Shaping a minibinder against a hydrophobic patch with a charged rim

A site that mixes greasy and charged side chains poses two problems at once. A binder must cover the nonpolar surface closely enough to displace water, yet leave nearby charges with either solvent or a polar partner. The site here belongs to NADH dehydrogenase [ubiquinone] 1 alpha subcomplex assembly factor 3 from Betaproteobacteria, where a helix and neighboring strands present isoleucine, leucine and methionine among glutamates and arginines.

Target sequence: MKFHLIQSDNKNLITGYDLNWVEVNQTRHESSLIMTSDRLFPEWSVKTINDIKENSFEAIESLDIEIILLGTGNTQQHLEPRLLEYFSKKNIAIESMSNQSACRTYNILANEERKVLLALML

Starting binder, 68 residues: SDEEKLREVKEYVRLFRRVGVRISEELAEWMEKQEIDADYFLFAAKILWKLYILEERARGRIPGRRNQ

Folding the sequences together gives this model.
């Protein structure tokens, strides 16, 4: 599937999506990942929301992020209160949603130059 | 329905222009015209509004946080 807001230079953008994979700049990934417009972490250990631990986001703690879009698979799953508290203390918004919604919303925000992080559970 | 969602997206675009939420004209035009992706534009609009409110509170232009 192609998005009408994709054609941007020098950014990591989602160029395709299905049940078990996403395509970042036309490269397919079949494992959970975290990304921003200029960073890609393609081997994220979290496959389901129950896998999330305090260190699951350690690699991105040095990044300047205003919002995390967390794709929880085919349907939205709700964040545990402890994760919400963790990011609230860091002044980072976090929203969980389906992977499809996360991918599309990420492209919109990244093209608006917002400091957005996409985390997908595949 | 998709018609209701598109109407809400258009209301967000009007709000953004009235209060000065920064969005590109390309995005504003897509939000006003795109019926097929109305769900995703509505969700993006809600996030952009949330971020605008957080910025305005941090700058002291509106009252402080209501949700702890």
């Amino acid at each position: 599937m192609k998005f009408h807001l994709i054609q941007s230079d020098n950014k990591n953008l989602i160029t395709g999506y299905d049940l078990n994979w996403v395509e970042v700049n036309q490269t397919r990934h079949e494992s959970s990942l975290i990304m921003t417009s200029d960073r890609l972490f393609p081997e994220w250990s979290v496959k389901t929301i129950n896998d999330i631990k305090e260190n699951s986001f350690e690699a991105i703690e040095s990044l300047d992020i205003e919002i995390i879009l967390l794709g929880t698979g085919n349907t939205q799953q709700h964040l545990e209160p402890r994760l919400l508290e963790y990011f609230s203390k860091k002044n980072i918004a976090i929203e969980s949603m389906s992977n499809q919604s996360a991918c599309r919303t990420y492209n919109i925000l990244a093209n608006e130059e917002r400091k957005v992080l996409l985390a997908l559970m595949l | 329905s998709d018609e209701e969602k598109l109407r809400e997206v258009k209301e967000y675009v009007r709000l953004f222009r009235r209060v000065g939420v920064r969005i590109s004209e390309e995005l504003a035009e897509w939000m006003e015209k795109q019926e097929i992706d109305a769900d995703y534009f509505l969700f993006a609009a809600k996030i952009l509004w949330k971020l605008y409110i957080l910025e305005e509170r941090a700058r002291g232009r509106i009252p402080g946080r209501r949700n702890q």

All structures and outcomes here are computed rather than measured, with a model judging each interface. Each candidate is made from the best design so far, called the working design, and compared with it. The binder meets the target mainly through its third helix, helped by its second helix and by loops. Every binder residue discussed is numbered 55 or lower, and every target residue 66 or higher.

1. The substitutions are p.Leu27Val, p.Ile47Ser and p.Leu48Val. Binder Leu27, in the second helix, rests on target Ile108 and Glu112; in the third helix, Ile47 meets Ile67 and Leu109, and Leu48 also meets Leu109. The candidate scores far below the starting design. It has no reliable bound arrangement. Shrinking three nonpolar side chains probably leaves the patch poorly covered, though their separate costs are unknown.

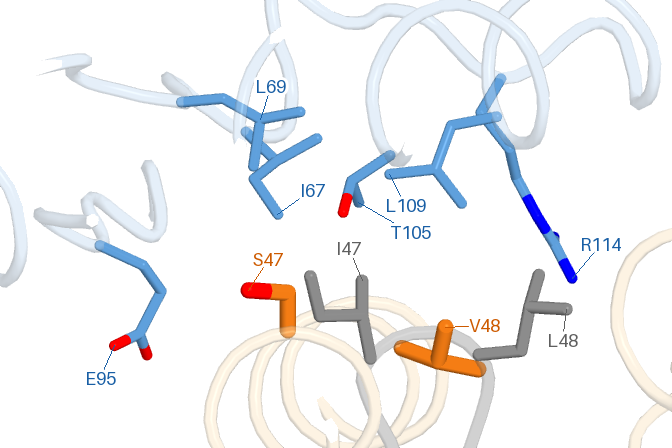
Binder p.Ile47Ser and p.Leu48Val near target Ile67 and Leu109, with old side chains gray, new ones orange and target residues blue. Here and below, any dashes link polar atoms that lie close in one sampled model; the discussion ignores those that don't recur across predictions.

2. This candidate combines p.Ile36Glu, p.Phe43Tyr and p.Leu48Phe. Binder Ile36, in a loop, has no lasting target contact, while Phe43 in the third helix lies against target Met97 and Leu48 against Leu109. It scores far above the starting design and becomes the working design, with all three substitutions carried forward. Glu36 still has no steady partner, Tyr43 keeps Met97, and Phe48 spans Ile108, Leu109 and Glu112. Binder Arg22 also comes near the like-charged target Arg114. The broader coverage by Phe48 is a plausible source of the gain, but that substitution is not tested alone.

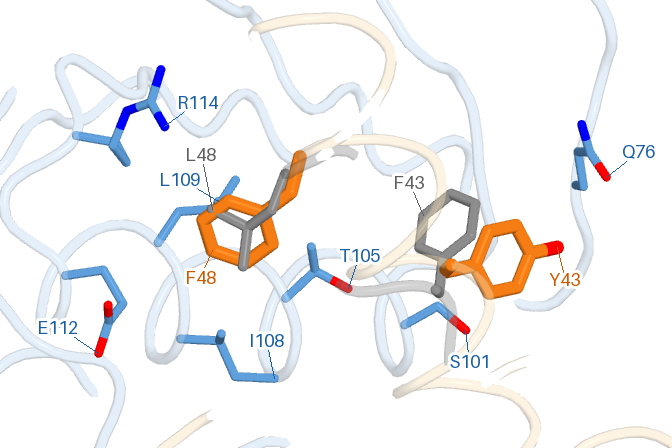
Binder p.Leu48Phe and p.Phe43Tyr with target Thr105, Ile108, Leu109 and Glu112.

3. Here p.Ser24Phe and p.Leu27Phe accompany p.Glu55Asp. Binder loop residue Ser24 hydrogen-bonds to target Glu112 through both backbone and side chain, Leu27 touches Ile108 and Glu112, and third-helix Glu55 forms a salt bridge with Arg114 close to Glu66. The result scores far below the working design, and its placement on the target is uncertain. Losing the serine hydroxyl, adding bulk and shortening the acid could each contribute.

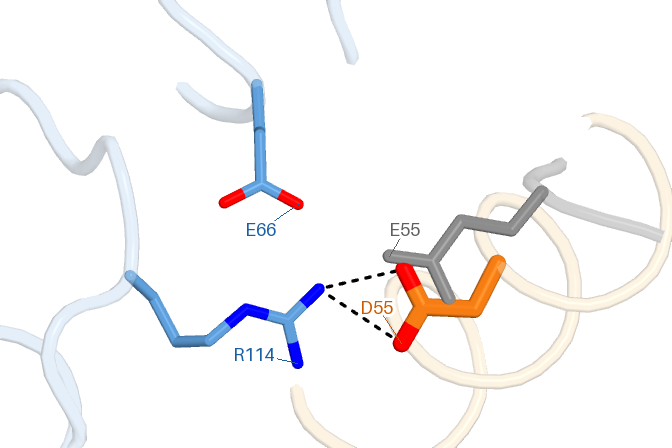
Binder p.Glu55Asp beside target Glu66 and Arg114.

4. On its own, p.Leu27Phe replaces the binder leucine that lies on target Ile108 and Glu112. The candidate scores below the working design. The ring touches the same residues, and binder Arg22 gains a backbone hydrogen bond to target Arg114, so the contacts do not explain the drop. A flat, rigid ring may simply fit here less well than leucine.

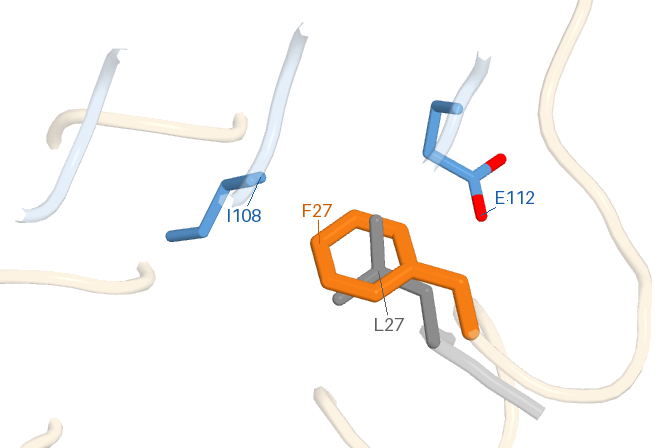
Binder p.Leu27Phe with target Ile108 and Glu112.

5. The next set is p.Ile23Thr, p.Phe48Trp and p.Lys50Phe. Binder loop residue Ile23 grazes target Glu112, Phe48 covers Ile108, Leu109 and Glu112, and third-helix Lys50 pairs its charge with Glu95. This version scores far below the working design. No dependable complex emerges. Tryptophan may be too large for the space, and phenylalanine cannot replace the lysine's salt bridge, but neither effect is isolated.

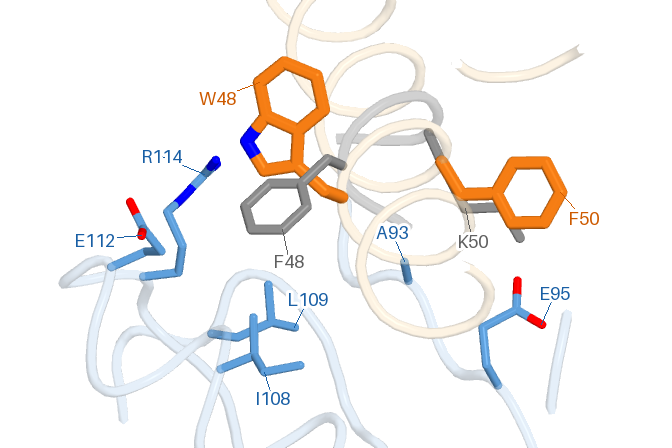
Binder p.Phe48Trp and p.Lys50Phe near target Glu95, Ile108, Leu109 and Glu112.

6. With p.Arg22Lys, one positive side chain replaces another in a binder loop, where Arg22 leans against target Arg114 despite their like charges. The candidate scores about level with the working design, which keeps arginine. Lys22 makes no persistent contact. Either this contact matters little, or lost packing and relieved repulsion roughly cancel.

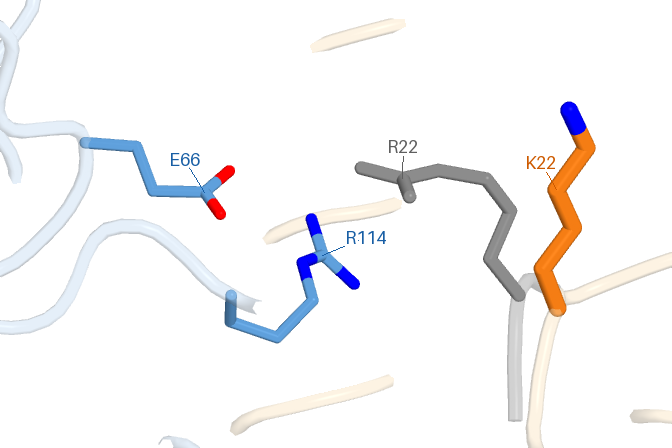
Binder p.Arg22Lys near target Glu66 and Arg114.

7. The substitution p.Leu51Phe alters a third-helix leucine seated among target Glu66, Ile67 and Arg114. It scores below the working design. Phe51 retains those neighbors, but binder Phe48 loses touch with target Ile108. The larger ring may nudge the helix, showing how a substitution can keep its own contacts while disturbing one a turn away.

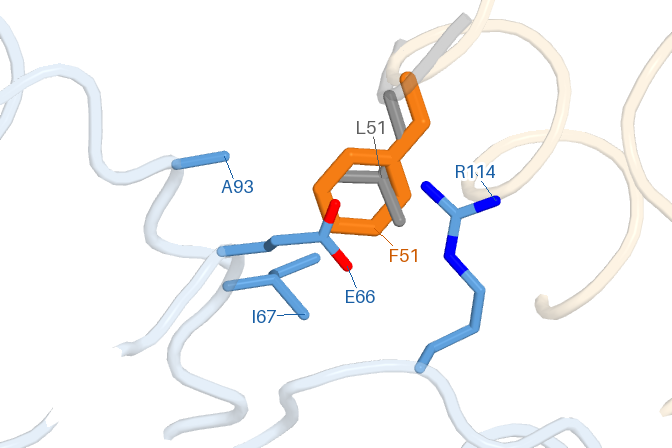
Binder p.Leu51Phe among target Glu66, Ile67, Ala93 and Arg114.

8. This candidate carries p.Arg22Tyr, p.Tyr43Ser and p.Lys50Tyr. Binder Arg22 touches target Arg114, Tyr43 lies on Met97, and Lys50 forms a salt bridge with Glu95. Together the substitutions score far below the working design, with no trustworthy bound position. Removing both the ring over Met97 and the charge facing Glu95 plausibly weakens the hold on that strand, although a cost at position 22 cannot be excluded.

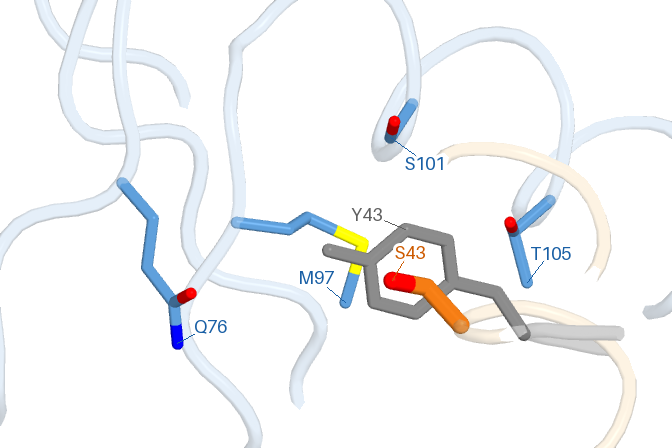
Binder p.Tyr43Ser with target Met97, Ser101 and Thr105.

9. In p.Glu55Tyr, a neutral aromatic replaces the binder glutamate that pairs with target Arg114 and sits near the like-charged Glu66. The candidate scores below the working design. Tyr55 finds no steady partner. The lost salt bridge is a possible cause, but the result could equally reflect a bulky ring being unsuited to this polar edge.

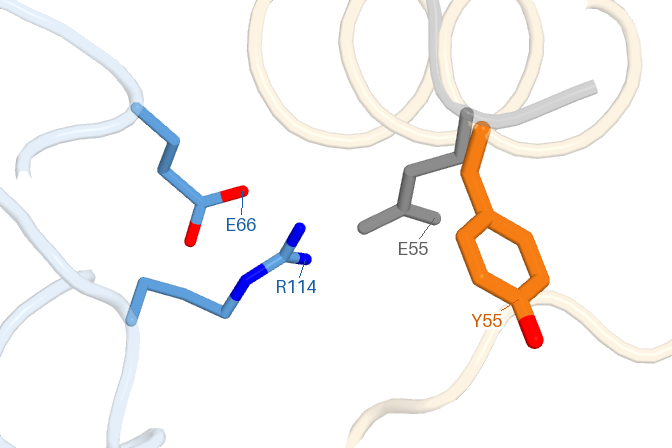
Binder p.Glu55Tyr beside target Glu66 and Arg114.

10. The substitutions p.Ile23Val, p.Ile47Val and p.Leu51Trp arrive together. In the working design, Ile23 brushes target Glu112, Ile47 contacts Ile67, Glu95 and Leu109, and Leu51 contacts Glu66, Ile67 and Arg114. The combination scores far below that design and cannot be placed with confidence. All the new residues are hydrophobic, which points to shape: valine may leave a gap at position 47, while tryptophan may crowd position 51.

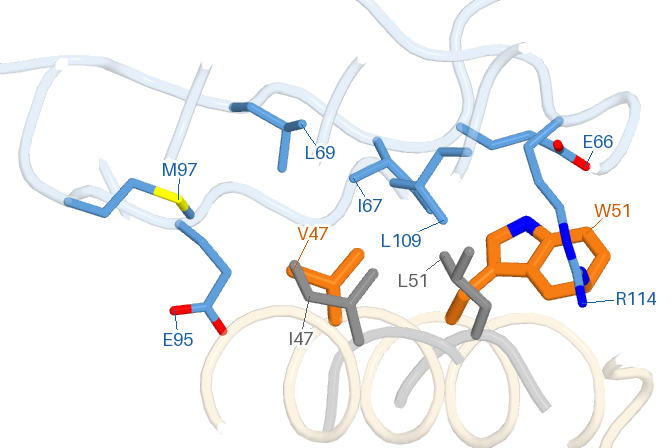
Binder p.Ile47Val and p.Leu51Trp near target Glu66, Ile67, Leu109 and Arg114.

11. Along one face of the binder's third helix come p.Ile47Gln, p.Leu51Asn and p.Glu55Asp. Ile47 and Leu51 share target Ile67, with Ile47 also reaching Leu109, while Glu55 pairs with Arg114. The candidate scores far below the working design. Its bound geometry is unresolved. Amides are costly to bury without hydrogen-bond partners, so placing them over nonpolar surface is a likely problem.

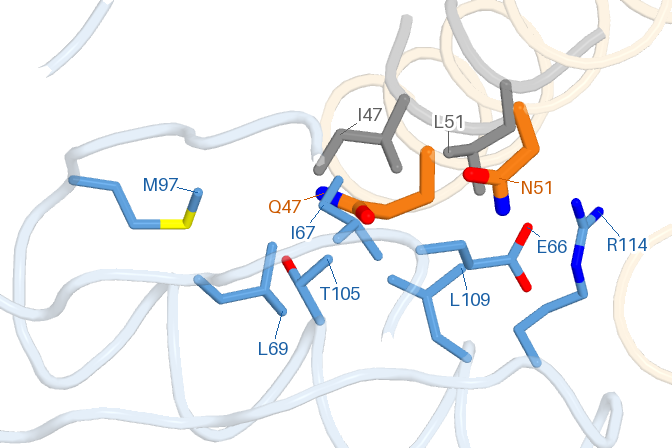
Binder p.Ile47Gln and p.Leu51Asn, overlaid on the earlier design's pose, with target Glu66, Ile67, Leu109 and Arg114.

12. A single substitution, p.Leu27Asn, puts an amide in place of the binder leucine touching target Ile108 and Glu112. This scores below the working design. Asn27 stays against Glu112 and hydrogen-bonds to it, but no longer contacts Ile108. The new bond apparently fails to repay the lost nonpolar packing. Taken with candidate 4, this suggests that both shape and hydrophobicity matter here.

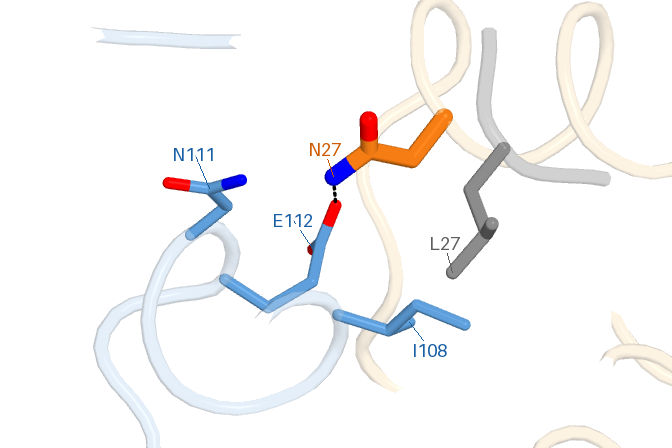
Binder p.Leu27Asn with target Ile108, Asn111 and Glu112.

13. The substitution p.Tyr40Phe removes the hydroxyl from a third-helix ring that, in the working design, lies against target Arg104 and Ile108. The candidate scores above that design and replaces it, so Phe40 is carried forward. The ring keeps both neighbors and adds target Thr105. Elsewhere, binder Tyr43 gains a hydrogen bond to Glu95 and Arg22 a backbone hydrogen bond to Arg114, while Phe41 leaves Ile108. Without a hydroxyl to accommodate, the ring may settle more closely against the target helix and let other contacts adjust.

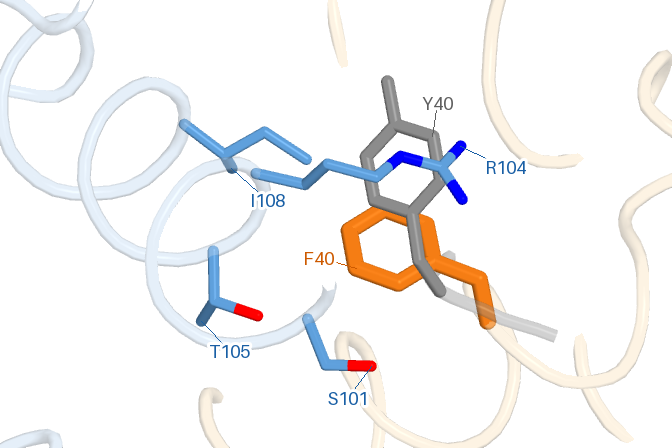
Binder p.Tyr40Phe with target Ser101, Arg104, Thr105 and Ile108.

14. A charge reversal, p.Glu55Arg, replaces the binder glutamate that bridges to target Arg114 near Glu66. The candidate scores roughly the same as the working design, and Glu55 stays. Arg55 has no stable contact, while binder Leu54 picks up target Asn91 and Ile92. The salt bridge thus seems dispensable, perhaps offset by this packing or by relief of repulsion from Glu66. Its loss alone is therefore a doubtful explanation for candidate 9.

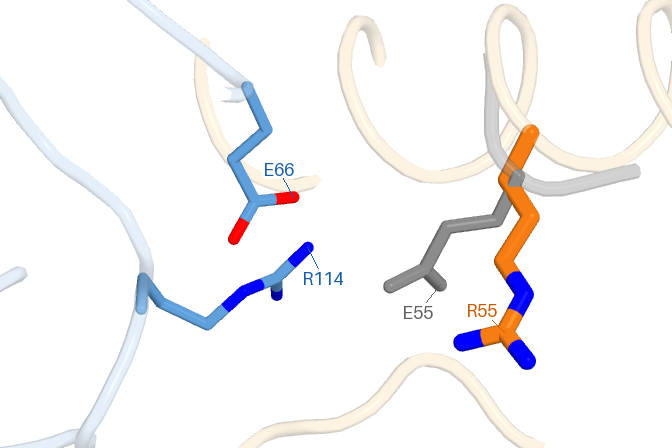
Binder p.Glu55Arg beside target Glu66 and Arg114.

15. This candidate joins p.Arg22Trp, p.Leu51Asp and p.Glu55Asp. Binder Arg22 now forms a salt bridge with target Glu66 besides contacting Arg114; Leu51 sits among Glu66, Ile67 and Arg114; and Glu55 pairs with Arg114. It scores far below the working design, and no convincing docked structure results. Asp51 is a reasonable suspect, since it would bring a negative charge beside both nonpolar Ile67 and acidic Glu66, but the other substitutions may share the cost.

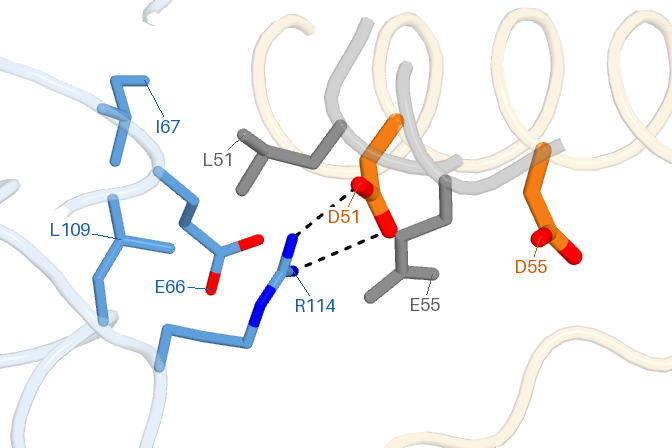
Binder p.Leu51Asp and p.Glu55Asp near target Glu66, Ile67 and Arg114.

16. The substitutions are p.Phe40Asp, p.Lys50Asn and p.Glu55Ile. Binder Phe40 covers target Arg104, Thr105 and Ile108, Lys50 touches Ala93 and pairs with Glu95, and Glu55 pairs with Arg114. The set scores far below the working design. Asp40 forms a salt bridge with Arg104 but gives up Thr105 and Ile108, and binder Asp37 loses its own bridge to that arginine. Asn50 hydrogen-bonds to Glu95 while Tyr43 ceases to, Ile55 only skims Glu66 and Arg114, and binder Ala44 gains Ile108. The new polar contacts seem merely to displace existing ones while aromatic packing is lost.

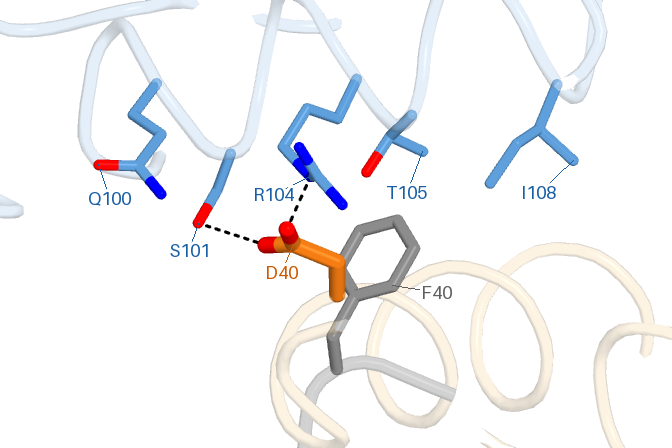
Binder p.Phe40Asp with target Arg104, Thr105 and Ile108.

17. In p.Ile23Val, the binder loop residue that grazes target Glu112 loses one carbon. The candidate scores on a par with the working design, which retains Ile23. Val23 makes the same glancing contact, so the extra carbon probably contributes little to the interface.

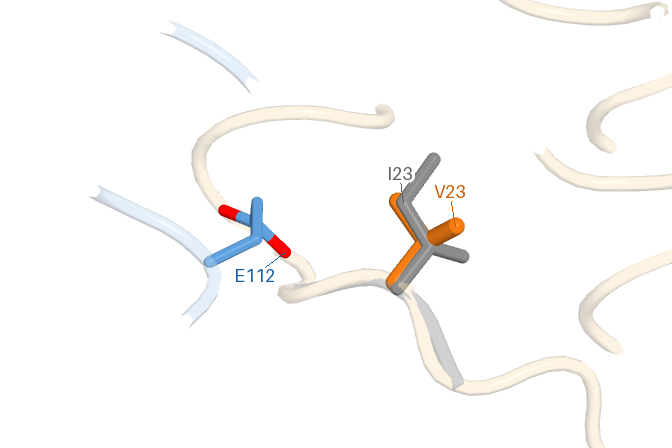
Binder p.Ile23Val beside target Glu112.

18. The substitution p.Phe48Tyr adds a hydroxyl to the binder ring spanning target Ile108, Leu109 and Glu112. The result scores far below the working design. Tyr48 keeps Leu109 and hydrogen-bonds to Glu112, but its packing against Ile108 and Glu112 is gone. Satisfying the hydroxyl may pull the ring out of its nonpolar seat. As at position 27, a hydrogen bond to Glu112 appears a poor exchange for covering Ile108.

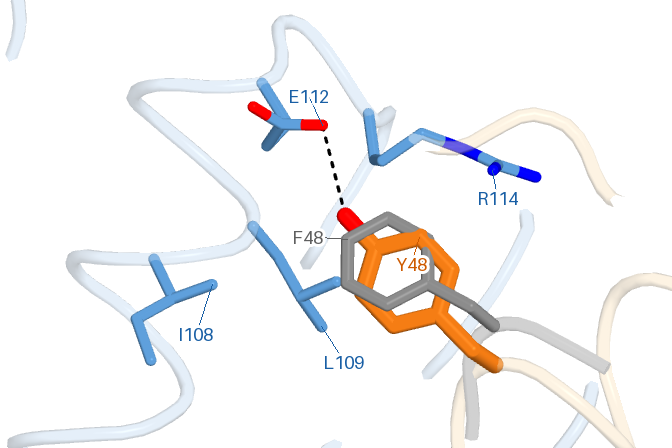
Binder p.Phe48Tyr among target Ile108, Leu109, Glu112 and Arg114.

19. Here p.Arg22His comes with p.Leu51Ser and p.Leu54Val. Binder Arg22 engages target Glu66 and Arg114, Leu51 touches both of these and Ile67, and third-helix Leu54 rests on Ala93. The candidate scores far below the working design. His22 only brushes Glu112, Ser51 hydrogen-bonds to Glu66 while still touching Ile67, and Val54 shifts to Glu66 and Asn91. Binder Ile47, Phe48 and Lys50 gain packing against Ile67, Arg114 and Glu95 respectively, but Tyr43 loses its hydrogen bond and Glu55 its salt bridge. The smaller side chains may let the helix resettle less favorably, though no single cause is isolated.

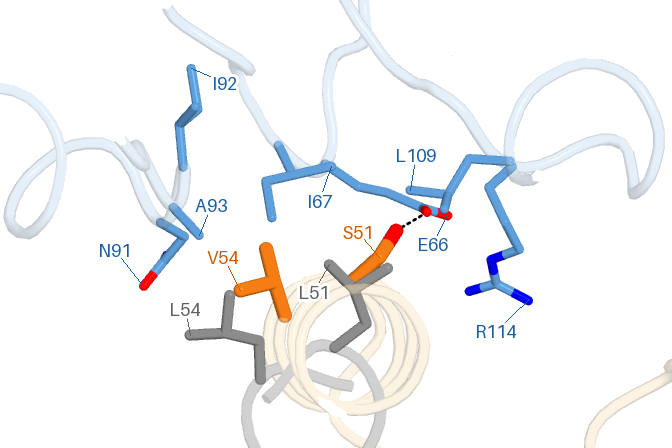
Binder p.Leu51Ser and p.Leu54Val near target Glu66, Ile67, Asn91 and Ala93.

The best design overall is candidate 13, which carries p.Ile36Glu, p.Tyr40Phe, p.Phe43Tyr and p.Leu48Phe. It scores far above the starting design, and its interface is predicted with confidence.

Final sequence: SDEEKLREVKEYVRLFRRVGVRISEELAEWMEKQEEDADFFLYAAKIFWKLYILEERARGRIPGRRNQ

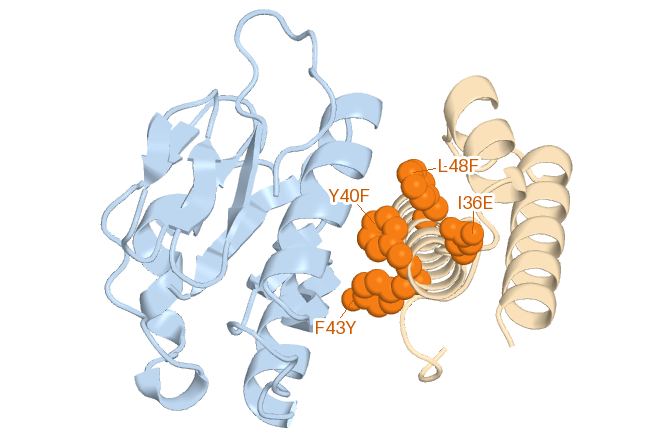
The whole final complex, with the target pale blue, the binder pale orange and side chains that differ from the start as orange spheres.

The predictions favor a binder that lays a closely fitted nonpolar face over target Ile67, Ile108 and Leu109. At binder positions 40 and 48 they prefer phenylalanine to tyrosine, by a large margin at 48. At positions 27 and 51 they prefer leucine to phenylalanine, and at 27 to asparagine as well. Binder Ile47 on Leu109, Tyr43 on Met97 and Leu54 on Ala93 extend this face, although these positions are varied only in combination with others.

Around that face, the favored design pairs binder Ser24 with target Glu112, Asp37 with Arg104, and Lys50 and Tyr43 with Glu95, though the individual worth of these contacts is untested. The edge allows some latitude, accepting lysine at binder position 22, valine at 23 and arginine at 55, but doing less well with tyrosine at 55. The predictions argue against crowding the central positions, filling them with small polar or charged residues, or giving up coverage of target Ile108 for a new hydrogen bond or salt bridge.